The target is an XRE family transcriptional regulator from Bacilli, possibly just one domain of the protein. The binder, an antibody Fv, sits on a mostly helical site that combines a hydrophobic patch near the N-terminus with several charged side chains.

Target sequence: MQYKLFALRKEQNMSQSEVASLLGITTKTYGLKERGESPFDSDEMFKLSRLFNRPMDEIFLPRSHRIGDKF

Starting Fv: VH: QVQLVQSGAEVKKPGASVKVSCKASGYDFDESIMVWVRQAPGQGLEWMGDLVAELDKAFYSENFKGRVTMTRDTSTSTVYMELSSLRSEDTAVYYCARFGNPDVESDHWGQGTLVTVSS VL: DIQMTQSPSSLSASVGDRVTITCQASQDKDVDLSWYQQKPGKAPKLLIYYADDLGDGVPSRFSGSGSGQDYTLTISSLQPEDFATYYCLQYGGPPDTFGQGTKLEIK

Co-folded model of the target and the binder:
């Protein structure tokens, strides 16, 4: 779950469909990315950093990783 | 396994406040979105608000804004919903639930807490 | 705000029937639409999320469809344990809202 992104979007009273439109992706695709089920690409991350006027580490978290991934 | 265990039933007078607790176990509490939903007797479900547990930041339905406060205690993995200036129409079962988590194929709900407001 | 209107508000049916419940959004936007089942005295249980994705452990007789303003829950062959109240929920369009519910009763 990208809970920092969730909070920033809610603070701006924005729907998932509104953010998805700004990124040029579907609402479902955005929702899956916000839930942490798929990653944002670098262009999307830069757009969101500019939208919220925040550095990336205030918006995004690493995705969950399985046992055997680097710690 | 995910569990949400709520505090017991309460009886309150009009004008009082109530604070319902929801203790979480079996998942990363800090990465969760916790929601509160209520259901008046014989009525449908009503969304009250969200709490981003790690940020201790809540977003409230306009229907409850000014009367509801949602907080958390990370040391006990517990969220709280406090409703003030109670009225008879606030008589309902109050549920906590965990939403939007990719590690869970289904939502998890607490057992519900009956709050009765009577004179 | 997006409002969700369910139809019908109540329905009587027999075991083995095909049942369809609808939910209509007040705005023509895609939403994260979920369907919940609730039995008396119990918390709601997730059936469907993102309009057509089956929740874990949910029987395959349940299915969902729809987009934009019109969403449908279908039970292909009604079982005795399916008599309950059904709710849709739109999530991700603040404020998040439930439909008013559809009570499914035994005929």
């Amino acid at each position: 779950m990208q809970y920092k992104l969730f909070a920033l979007r809610k603070e701006q009273n924005m729907s998932q469909s509104e953010v998805a439109s700004l990124l040029g992706i579907t609402t479902k695709t955005y929702g899956l990315k916000e839930r942490g089920e798929s990653p944002f690409d670098s262009d999307e991350m830069f757009k969101l950093s500019r939208l919220f006027n925040r550095p990336m580490d205030e918006i995004f978290l690493p995705r969950s990783h399985r046992i055997g991934d680097k710690f | 396994q995910v569990q949400l265990v709520q505090s017991g039933a309460e009886v309150k007078k009009p004008g009082a406040s109530v604070k319902v607790s929801c203790k979480a176990s079996g998942y990363d509490f800090d990465e969760s979105i916790m929601v509160w939903v209520r259901q008046a007797p014989g009525q449908g479900l009503e969304w009250m608000g969200d709490l981003v547990a790690e940020l201790d930041k809540a977003f409230y339905s306009e229907n409850f804004k000014g009367r509801v406060t949602m907080t958390r205690d990370t040391s006990t993995s517990t969220v709280y919903m406090e409703l003030s200036s109670l009225r008879s129409e606030d008589t309902a079962v109050y549920y906590c639930a965990r939403f939007g988590n990719p590690d869970v194929e289904s939502d998890h709900w607490g057992q519900g807490t009956l709050v009765t407001v009577s004179s | 705000d997006i409002q969700m209107t369910q139809s019908p508000s109540s329905l009587s049916a027999s075991v083995g029937d095909r049942v369809t419940i609808t939910c209509q959004a007040s705005q023509d936007k895609d939403v994260d639409l979920s369907w919940y089942q609730q039995k008396p005295g119990k918390a709601p249980k997730l059936l469907i999320y993102y309009a057509d994705d089956l929740g874990d452990g949910v029987p395959s007789r349940f299915s969902g469809s729809g987009s934009g303003q019109d969403y449908t829950l279908t039970i292909s062959s009604l079982q005795p344990e399916d008599f309950a109240t059904y709710y849709c929920l739109q999530y991700g369009g603040p404020p998040d809202t439930f439909g008013q519910g559809t009570k499914l009763e035994i005929k």

Numbering runs sequentially along each chain rather than following an antibody scheme. Binder residues are marked VH or VL, and unmarked residues belong to the target. All structures are predicted, and every change in binding is a computational model's judgment of those interfaces, not a measurement.

At the start, VH covers Met1, Tyr3, Phe6 and Ala7. Salt bridges join VH Asp50 and VL Asp96 to Lys10, VH Lys57 to Glu11, and VL Asp53 to Lys28, while CDR-L3 lies along Asn13 to Gln16.

## Round 1: VH P102L + VL D30G

VH Pro102, in CDR-H3, grazes Met1 and Arg35 to Glu37, while VL Asp30, in CDR-L1, brushes Ser17 and Thr27. The variant is a poorer predicted binder and is dropped. Neither replacement makes a firm contact. Although new contacts form elsewhere, CDR-L3 loses its backbone hydrogen bond to Gln16 and its packing against Met14 and Ser15, which may be the cost.

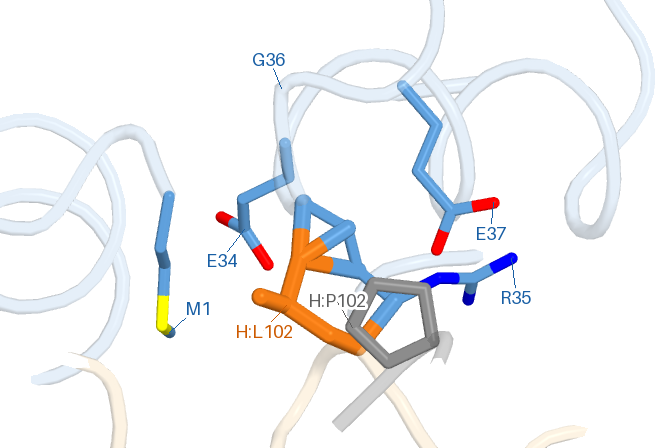
VH P102L near Met1, Arg35 and Glu37, with the old binder laid onto the new pose, the old side chain gray, the new one orange and target residues blue. These views use one predicted model apiece and draw its polar contacts as dashes; a bond that most other predictions lack is treated as absent in the text.

## Round 2: VL Y50S + VL Y91A

VL Tyr50, in CDR-L2, rests against Lys28, and VL Tyr91, in CDR-L3, only skims Met1, Phe6 and Gln16. Predicted binding is about the same, so the parent sequence, the best so far, stays. The serine keeps the packing and hydrogen bonds to Lys28 and Arg35, while the alanine has no steady contact. Polar bonds may compensate for the missing rings.

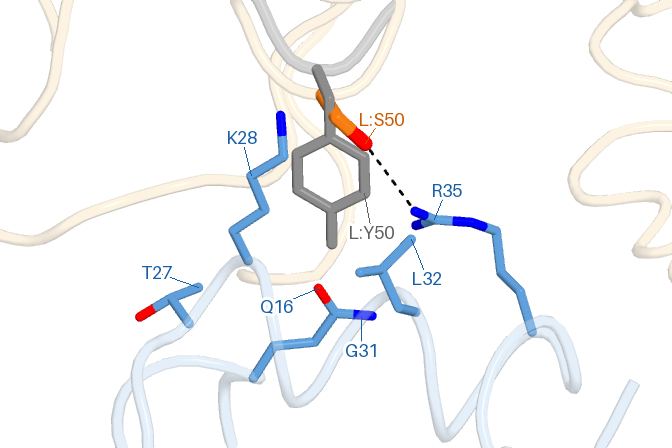
VL Y50S with Gln16, Lys28 and Arg35.

## Round 3: VH D103E + VL D32W

Both aspartates make marginal contacts, VH Asp103 with Ser64 and VL Asp32 with Gln16 and Arg35. Replacing them gives a poorer predicted binder. The tryptophan lies against Gly31 and Arg35, and the glutamate finds no partner. An acid may suit the neighborhood of Arg35 better than a bulky ring, though the two changes cannot be separated.

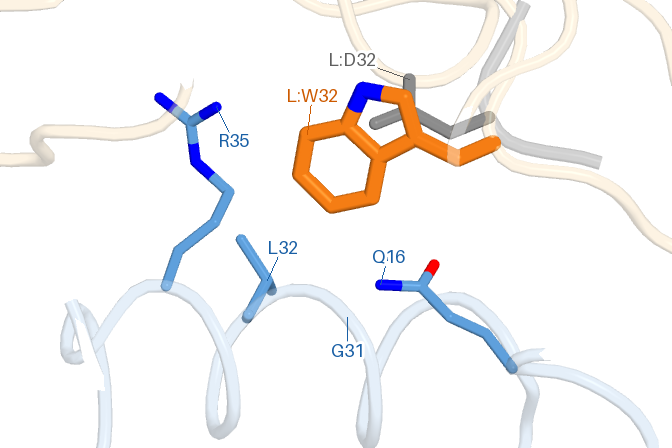
VL D32W with Gln16, Gly31, Leu32 and Arg35.

## Round 4: VH M34I + VH V104S

Neither VH Met34 in CDR-H1 nor VH Val104 in CDR-H3 touches the target consistently. The result is a comparable predicted binder and is not kept. The new residues also make no lasting contact, which probably explains the indifference.

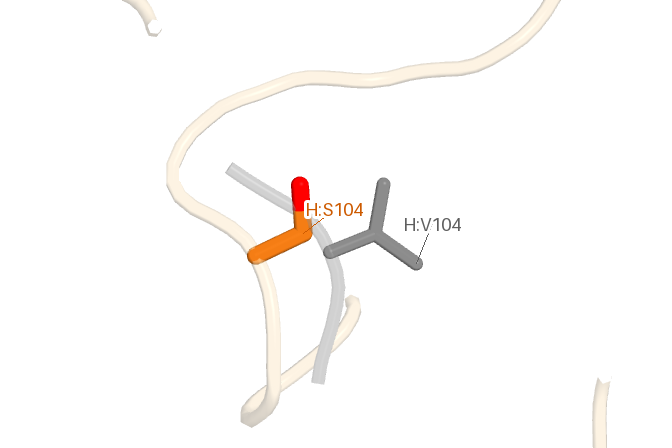
VH V104S, with no target residue close enough to draw.

## Round 5: VH E31D + VH I33V

In CDR-H1, VH Glu31 leans on Tyr3, and VH Ile33 covers Met1 and Phe6. Shortening both leaves predicted binding essentially unchanged, and the parent sequence stands. The valine holds the same partners, and the aspartate hydrogen bonds to the Met1 backbone. CDR-L1 gains contacts while CDR-L3 loses some, apparently an even trade.

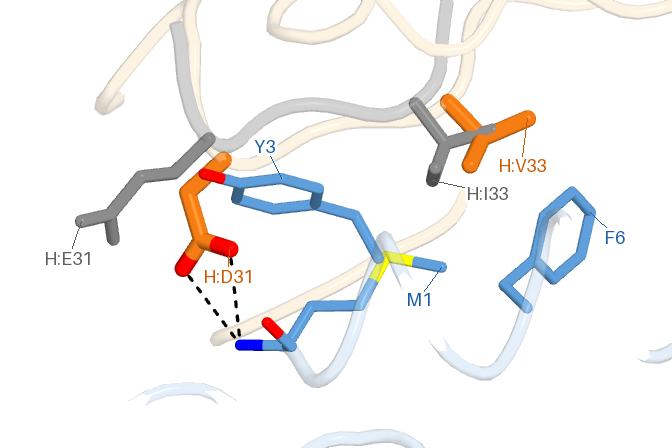
VH E31D + VH I33V with Met1, Tyr3 and Phe6.

## Round 6: VH E54G + VL D32E

VH Glu54, in CDR-H2, lies against Tyr3, while VL Asp32 just reaches Gln16 and Arg35. This variant is a better predicted binder and becomes the parent sequence. VL Glu32, one methylene longer, forms a salt bridge with Arg35. The glycine largely releases Tyr3, but VH Leu55 picks up Lys4, and VH Asp103 gains a backbone hydrogen bond with Glu37. Both the longer reach and the extra room in CDR-H2 could contribute.

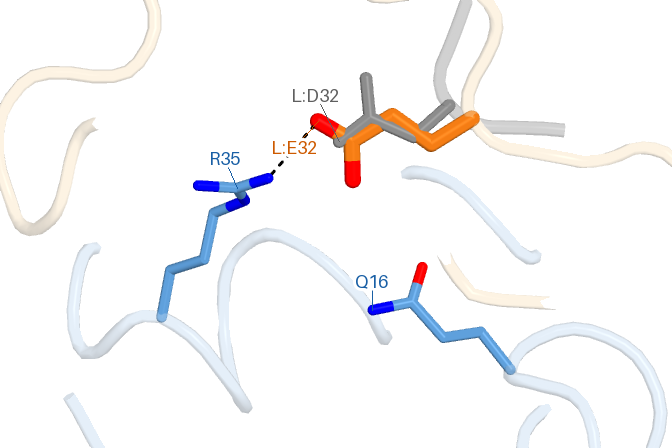
VL D32E with Gln16 and Arg35.

## Round 7: VH L55I + VL G92T

VH Leu55 contacts Tyr3 and Lys4, and VL Gly92, in CDR-L3, makes backbone hydrogen bonds with Arg9 and Gln16. The pair yields a poorer predicted binder. The isoleucine loses Lys4, while the threonine keeps Gln16 and meets Ser15 but gives up Arg9. A branched side chain may fit badly where the loop had glycine.

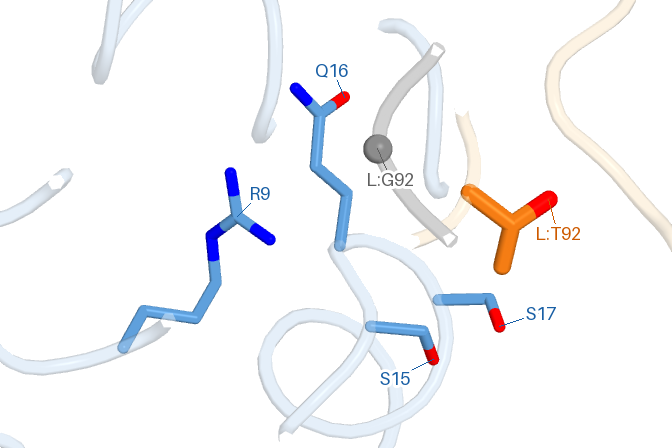
VL G92T with Arg9, Ser15, Gln16 and Ser17.

## Round 8: VH L55I + VL D53N

The same change beside Tyr3 and Lys4 now accompanies replacement of VL Asp53, the salt-bridge partner of Lys28. The variant is neither a better nor a poorer predicted binder and is set aside. The asparagine hydrogen bonds to Lys28, the Lys4 contact goes again, and VL Glu32 loses its bridge to Arg35. New hydrogen bonds to Met1 and Thr27 may compensate. This tolerance points toward the threonine as the trouble in round 7.

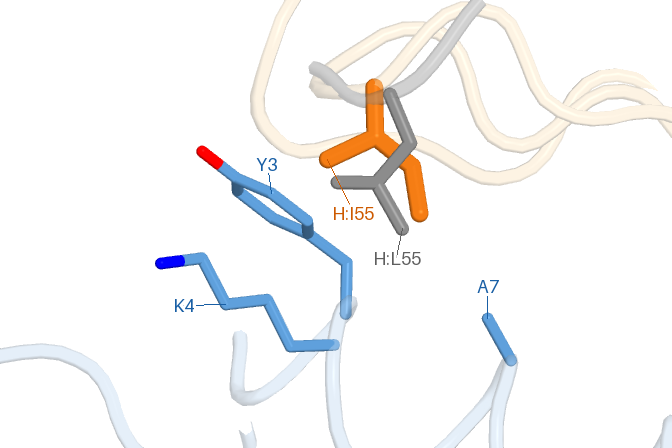
VH L55I with Tyr3, Lys4 and Ala7.

## Round 9: VH I33Y + VH G54A

VH Ile33 sits on Met1 and Phe6, and VH Gly54 hardly reaches Tyr3. Predicted binding holds level, leaving the parent sequence in place. The tyrosine covers the same pair and the alanine meets Tyr3, but contacts with Lys4, Arg9 and Glu37 lapse elsewhere, plausibly cancelling any gain.

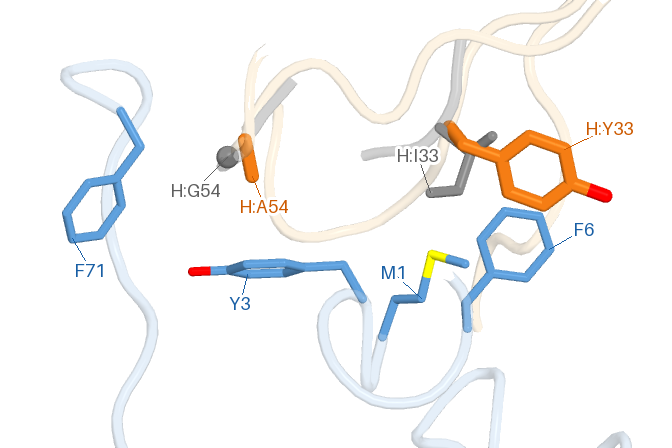
VH I33Y + VH G54A with Met1, Tyr3, Phe6 and Phe71.

## Round 10: VH F59W + VL G92Q

VH Phe59, in CDR-H2, spans Ala7, Lys10 and Glu11 on one helix, while VL Gly92 bonds to Arg9 and Gln16. Here the result is a far poorer predicted binder. The tryptophan loses Glu11, and the glutamine touches Ser15 but forfeits both backbone bonds. Added bulk at two closely fitted positions is a likely cause, although their shares are unknown.

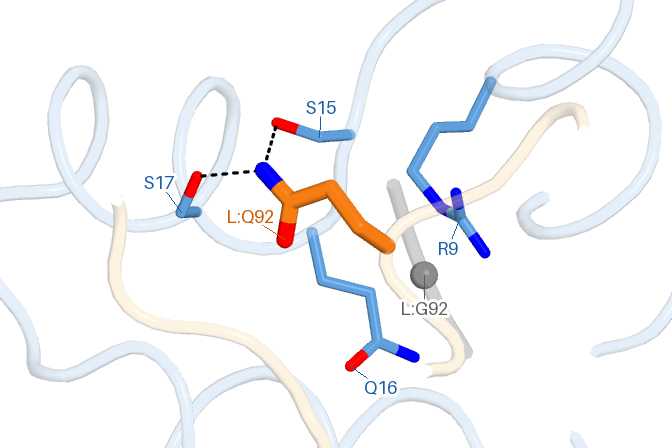
VL G92Q with Arg9, Ser15, Gln16 and Ser17.

## Round 11: VH L55F + VH N101I

VH Leu55 rests on Tyr3 and Lys4, and VH Asn101, in CDR-H3, lightly touches Met1 and Arg35. The variant is a poorer predicted binder. The phenylalanine actually adds Ala7, and the isoleucine only grazes Arg35. The VL Glu32 salt bridge disappears, but round 8 tolerates that loss, so the contacts offer no clear explanation.

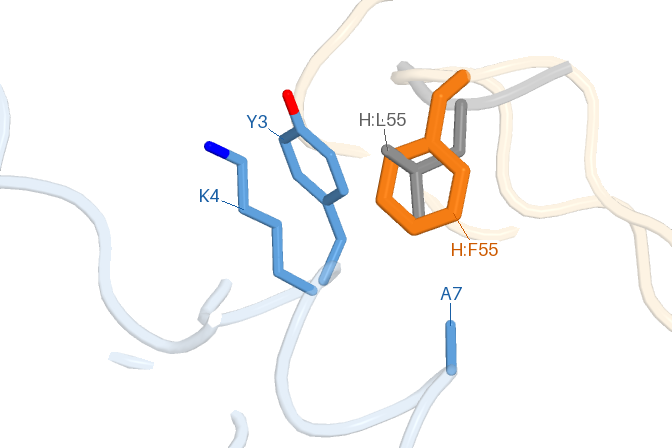
VH L55F with Tyr3, Lys4 and Ala7.

## Round 12: VL D53N + VL G92D

VL Asp53 pairs with Lys28, and the VL Gly92 backbone holds Arg9 and Gln16. Changing both produces a poorer predicted binder. The aspartate keeps Gln16 and adds hydrogen bonds there and to Ser17, yet loses Arg9, while the asparagine scarcely reaches Lys28. Since round 8 accommodates VL D53N, the larger residue at VL 92 is the likelier cause.

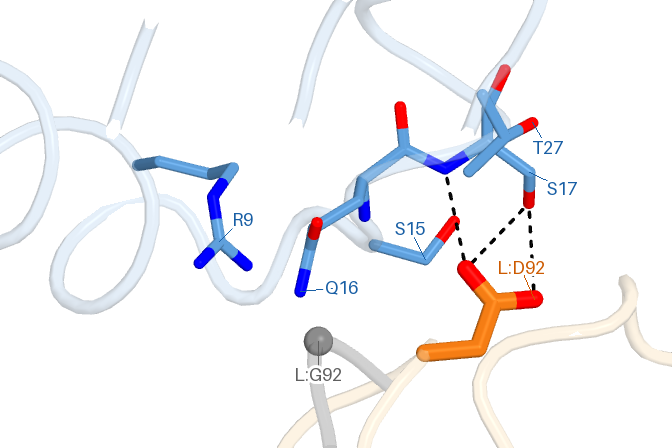
VL G92D with Arg9, Gln16, Ser17 and Thr27.

## Round 13: VH F99Y + VL D30G

VH Phe99, in CDR-H3, has only glancing contact with Arg35, as VL Asp30 does with Ser17 and Thr27. A better predicted binder results, and both changes enter the parent sequence. The tyrosine settles against Met1 and Arg35. The glycine has no steady contact, but VL Val31 now meets Thr27, and VL Glu32 trades its salt bridge for hydrogen bonds to the backbone of Gln16 and Ser17. The new packing, a more flexible CDR-L1, or both may be responsible.

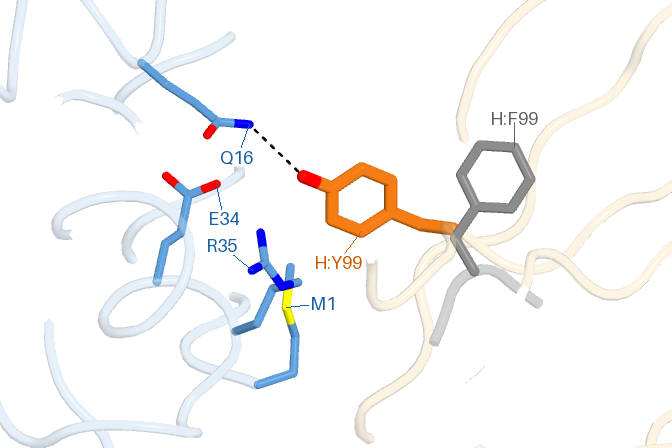
VH F99Y with Met1, Gln16, Glu34 and Arg35.

## Round 14: VH Y99D + VH N101E

VH Tyr99 contacts Met1 and Arg35, and VH Asn101 now also lies against Arg35. The variant is about as good a predicted binder and is not adopted. The aspartate merely brushes Phe6, and the glutamate Arg35. General attraction to the arginine might offset the lost packing, but the contacts alone do not account for the result.

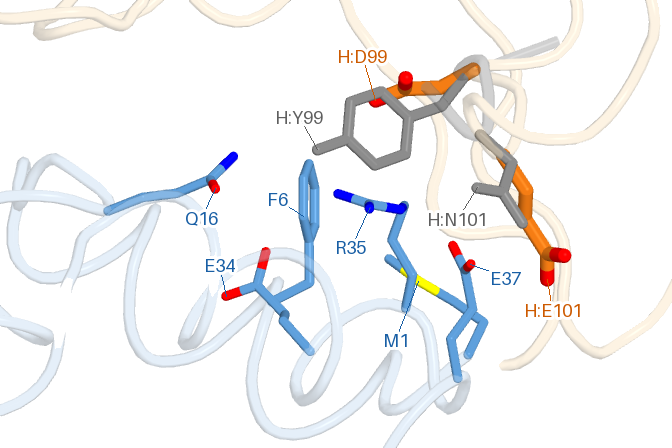
VH Y99D + VH N101E with Met1, Phe6, Arg35 and Glu37.

## Round 15: VH I33L + VH N101K

VH Ile33 covers Met1 and Phe6, while VH Asn101 leans on Arg35. This combination is a poorer predicted binder. The leucine retains both partners, whereas the lysine only skims Arg35 and Glu37. A positive charge near Arg35 may be unfavorable, though an effect of the leucine cannot be excluded.

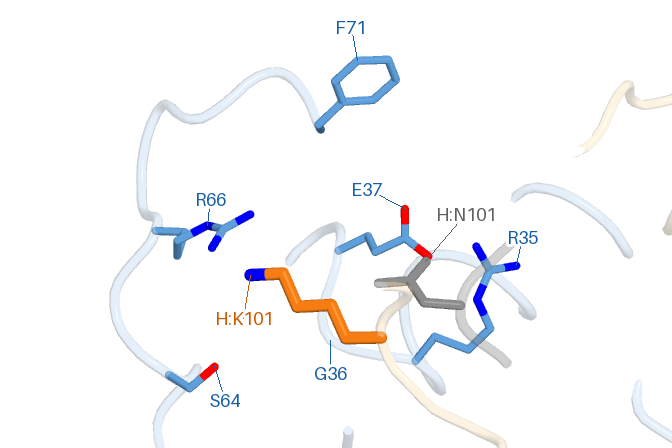
VH N101K near Arg35, Gly36 and Glu37, with the old binder laid onto the new pose.

## Round 16: VL G92A + VL P94Y

In the current parent sequence, VL Gly92 only grazes Ser15, and VL Pro94 rests on Asn13. The variant is a better predicted binder and is kept. The tyrosine lies against Lys10 and makes a backbone hydrogen bond with Asn13, although VH Asp50 loses its bridge to Lys10. The alanine lightly touches Met14 and Ser15. Ring packing along the lysine plausibly helps, but neither change is tested alone.

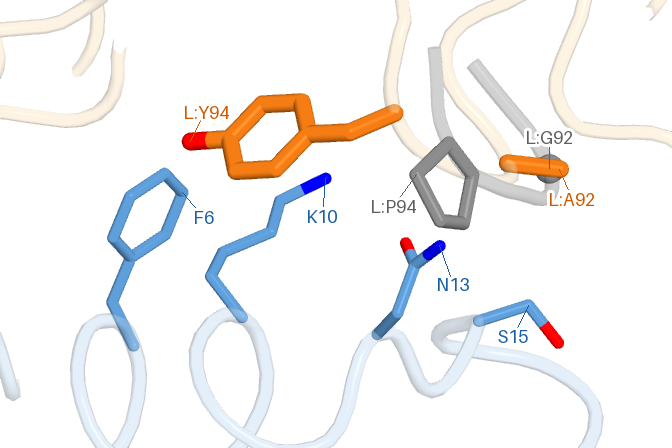
VL G92A + VL P94Y with Phe6, Lys10, Asn13 and Ser15.

## The resulting design

The best design comes from round 16 and carries VH E54G + VH F99Y + VL D30G + VL D32E + VL G92A + VL P94Y. It is a far better predicted binder than the starting Fv, with a confidently modelled interface.

Final Fv: VH: QVQLVQSGAEVKKPGASVKVSCKASGYDFDESIMVWVRQAPGQGLEWMGDLVAGLDKAFYSENFKGRVTMTRDTSTSTVYMELSSLRSEDTAVYYCARYGNPDVESDHWGQGTLVTVSS VL: DIQMTQSPSSLSASVGDRVTITCQASQDKGVELSWYQQKPGKAPKLLIYYADDLGDGVPSRFSGSGSGQDYTLTISSLQPEDFATYYCLQYAGYPDTFGQGTKLEIK

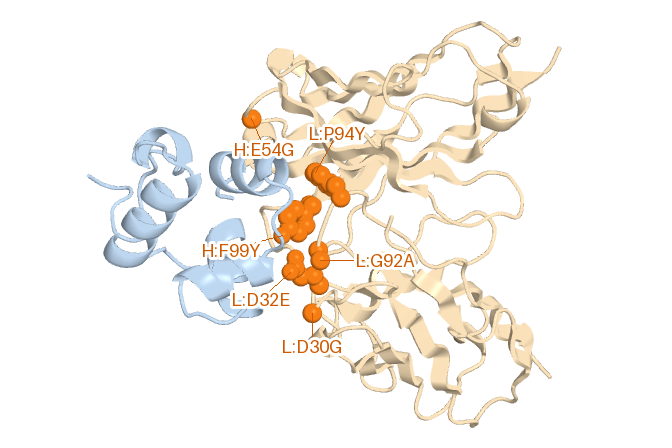
The whole final complex, with the target pale blue, the binder pale orange and side chains that differ from the start as orange spheres.

## What this target wants

The predictions favor hydrophobic cover over Met1, Tyr3, Phe6 and Ala7, supplied by VH Ile33, VH Val52, VH Leu55 and VH Phe59. Complementary charges add to this, with VH Lys57 facing Glu11, and VL Asp52 and VL Asp53 facing Lys28. A glutamate at VL 32 reaches the backbone of Gln16 and Ser17, and a tyrosine at VL 94 covers Lys10. VH Tyr99 spans Met1, Phe6 and Arg35, though acids at VH 99 and VH 101 together do about as well.

The predictions also favor keeping VL 92 as small as glycine or alanine, since every variant with threonine, glutamine or aspartate there fares worse. More tentatively, because the changes come in pairs, they argue against tryptophan at VL 32 or VH 59, and against isoleucine or lysine at VH 101 beside Arg35.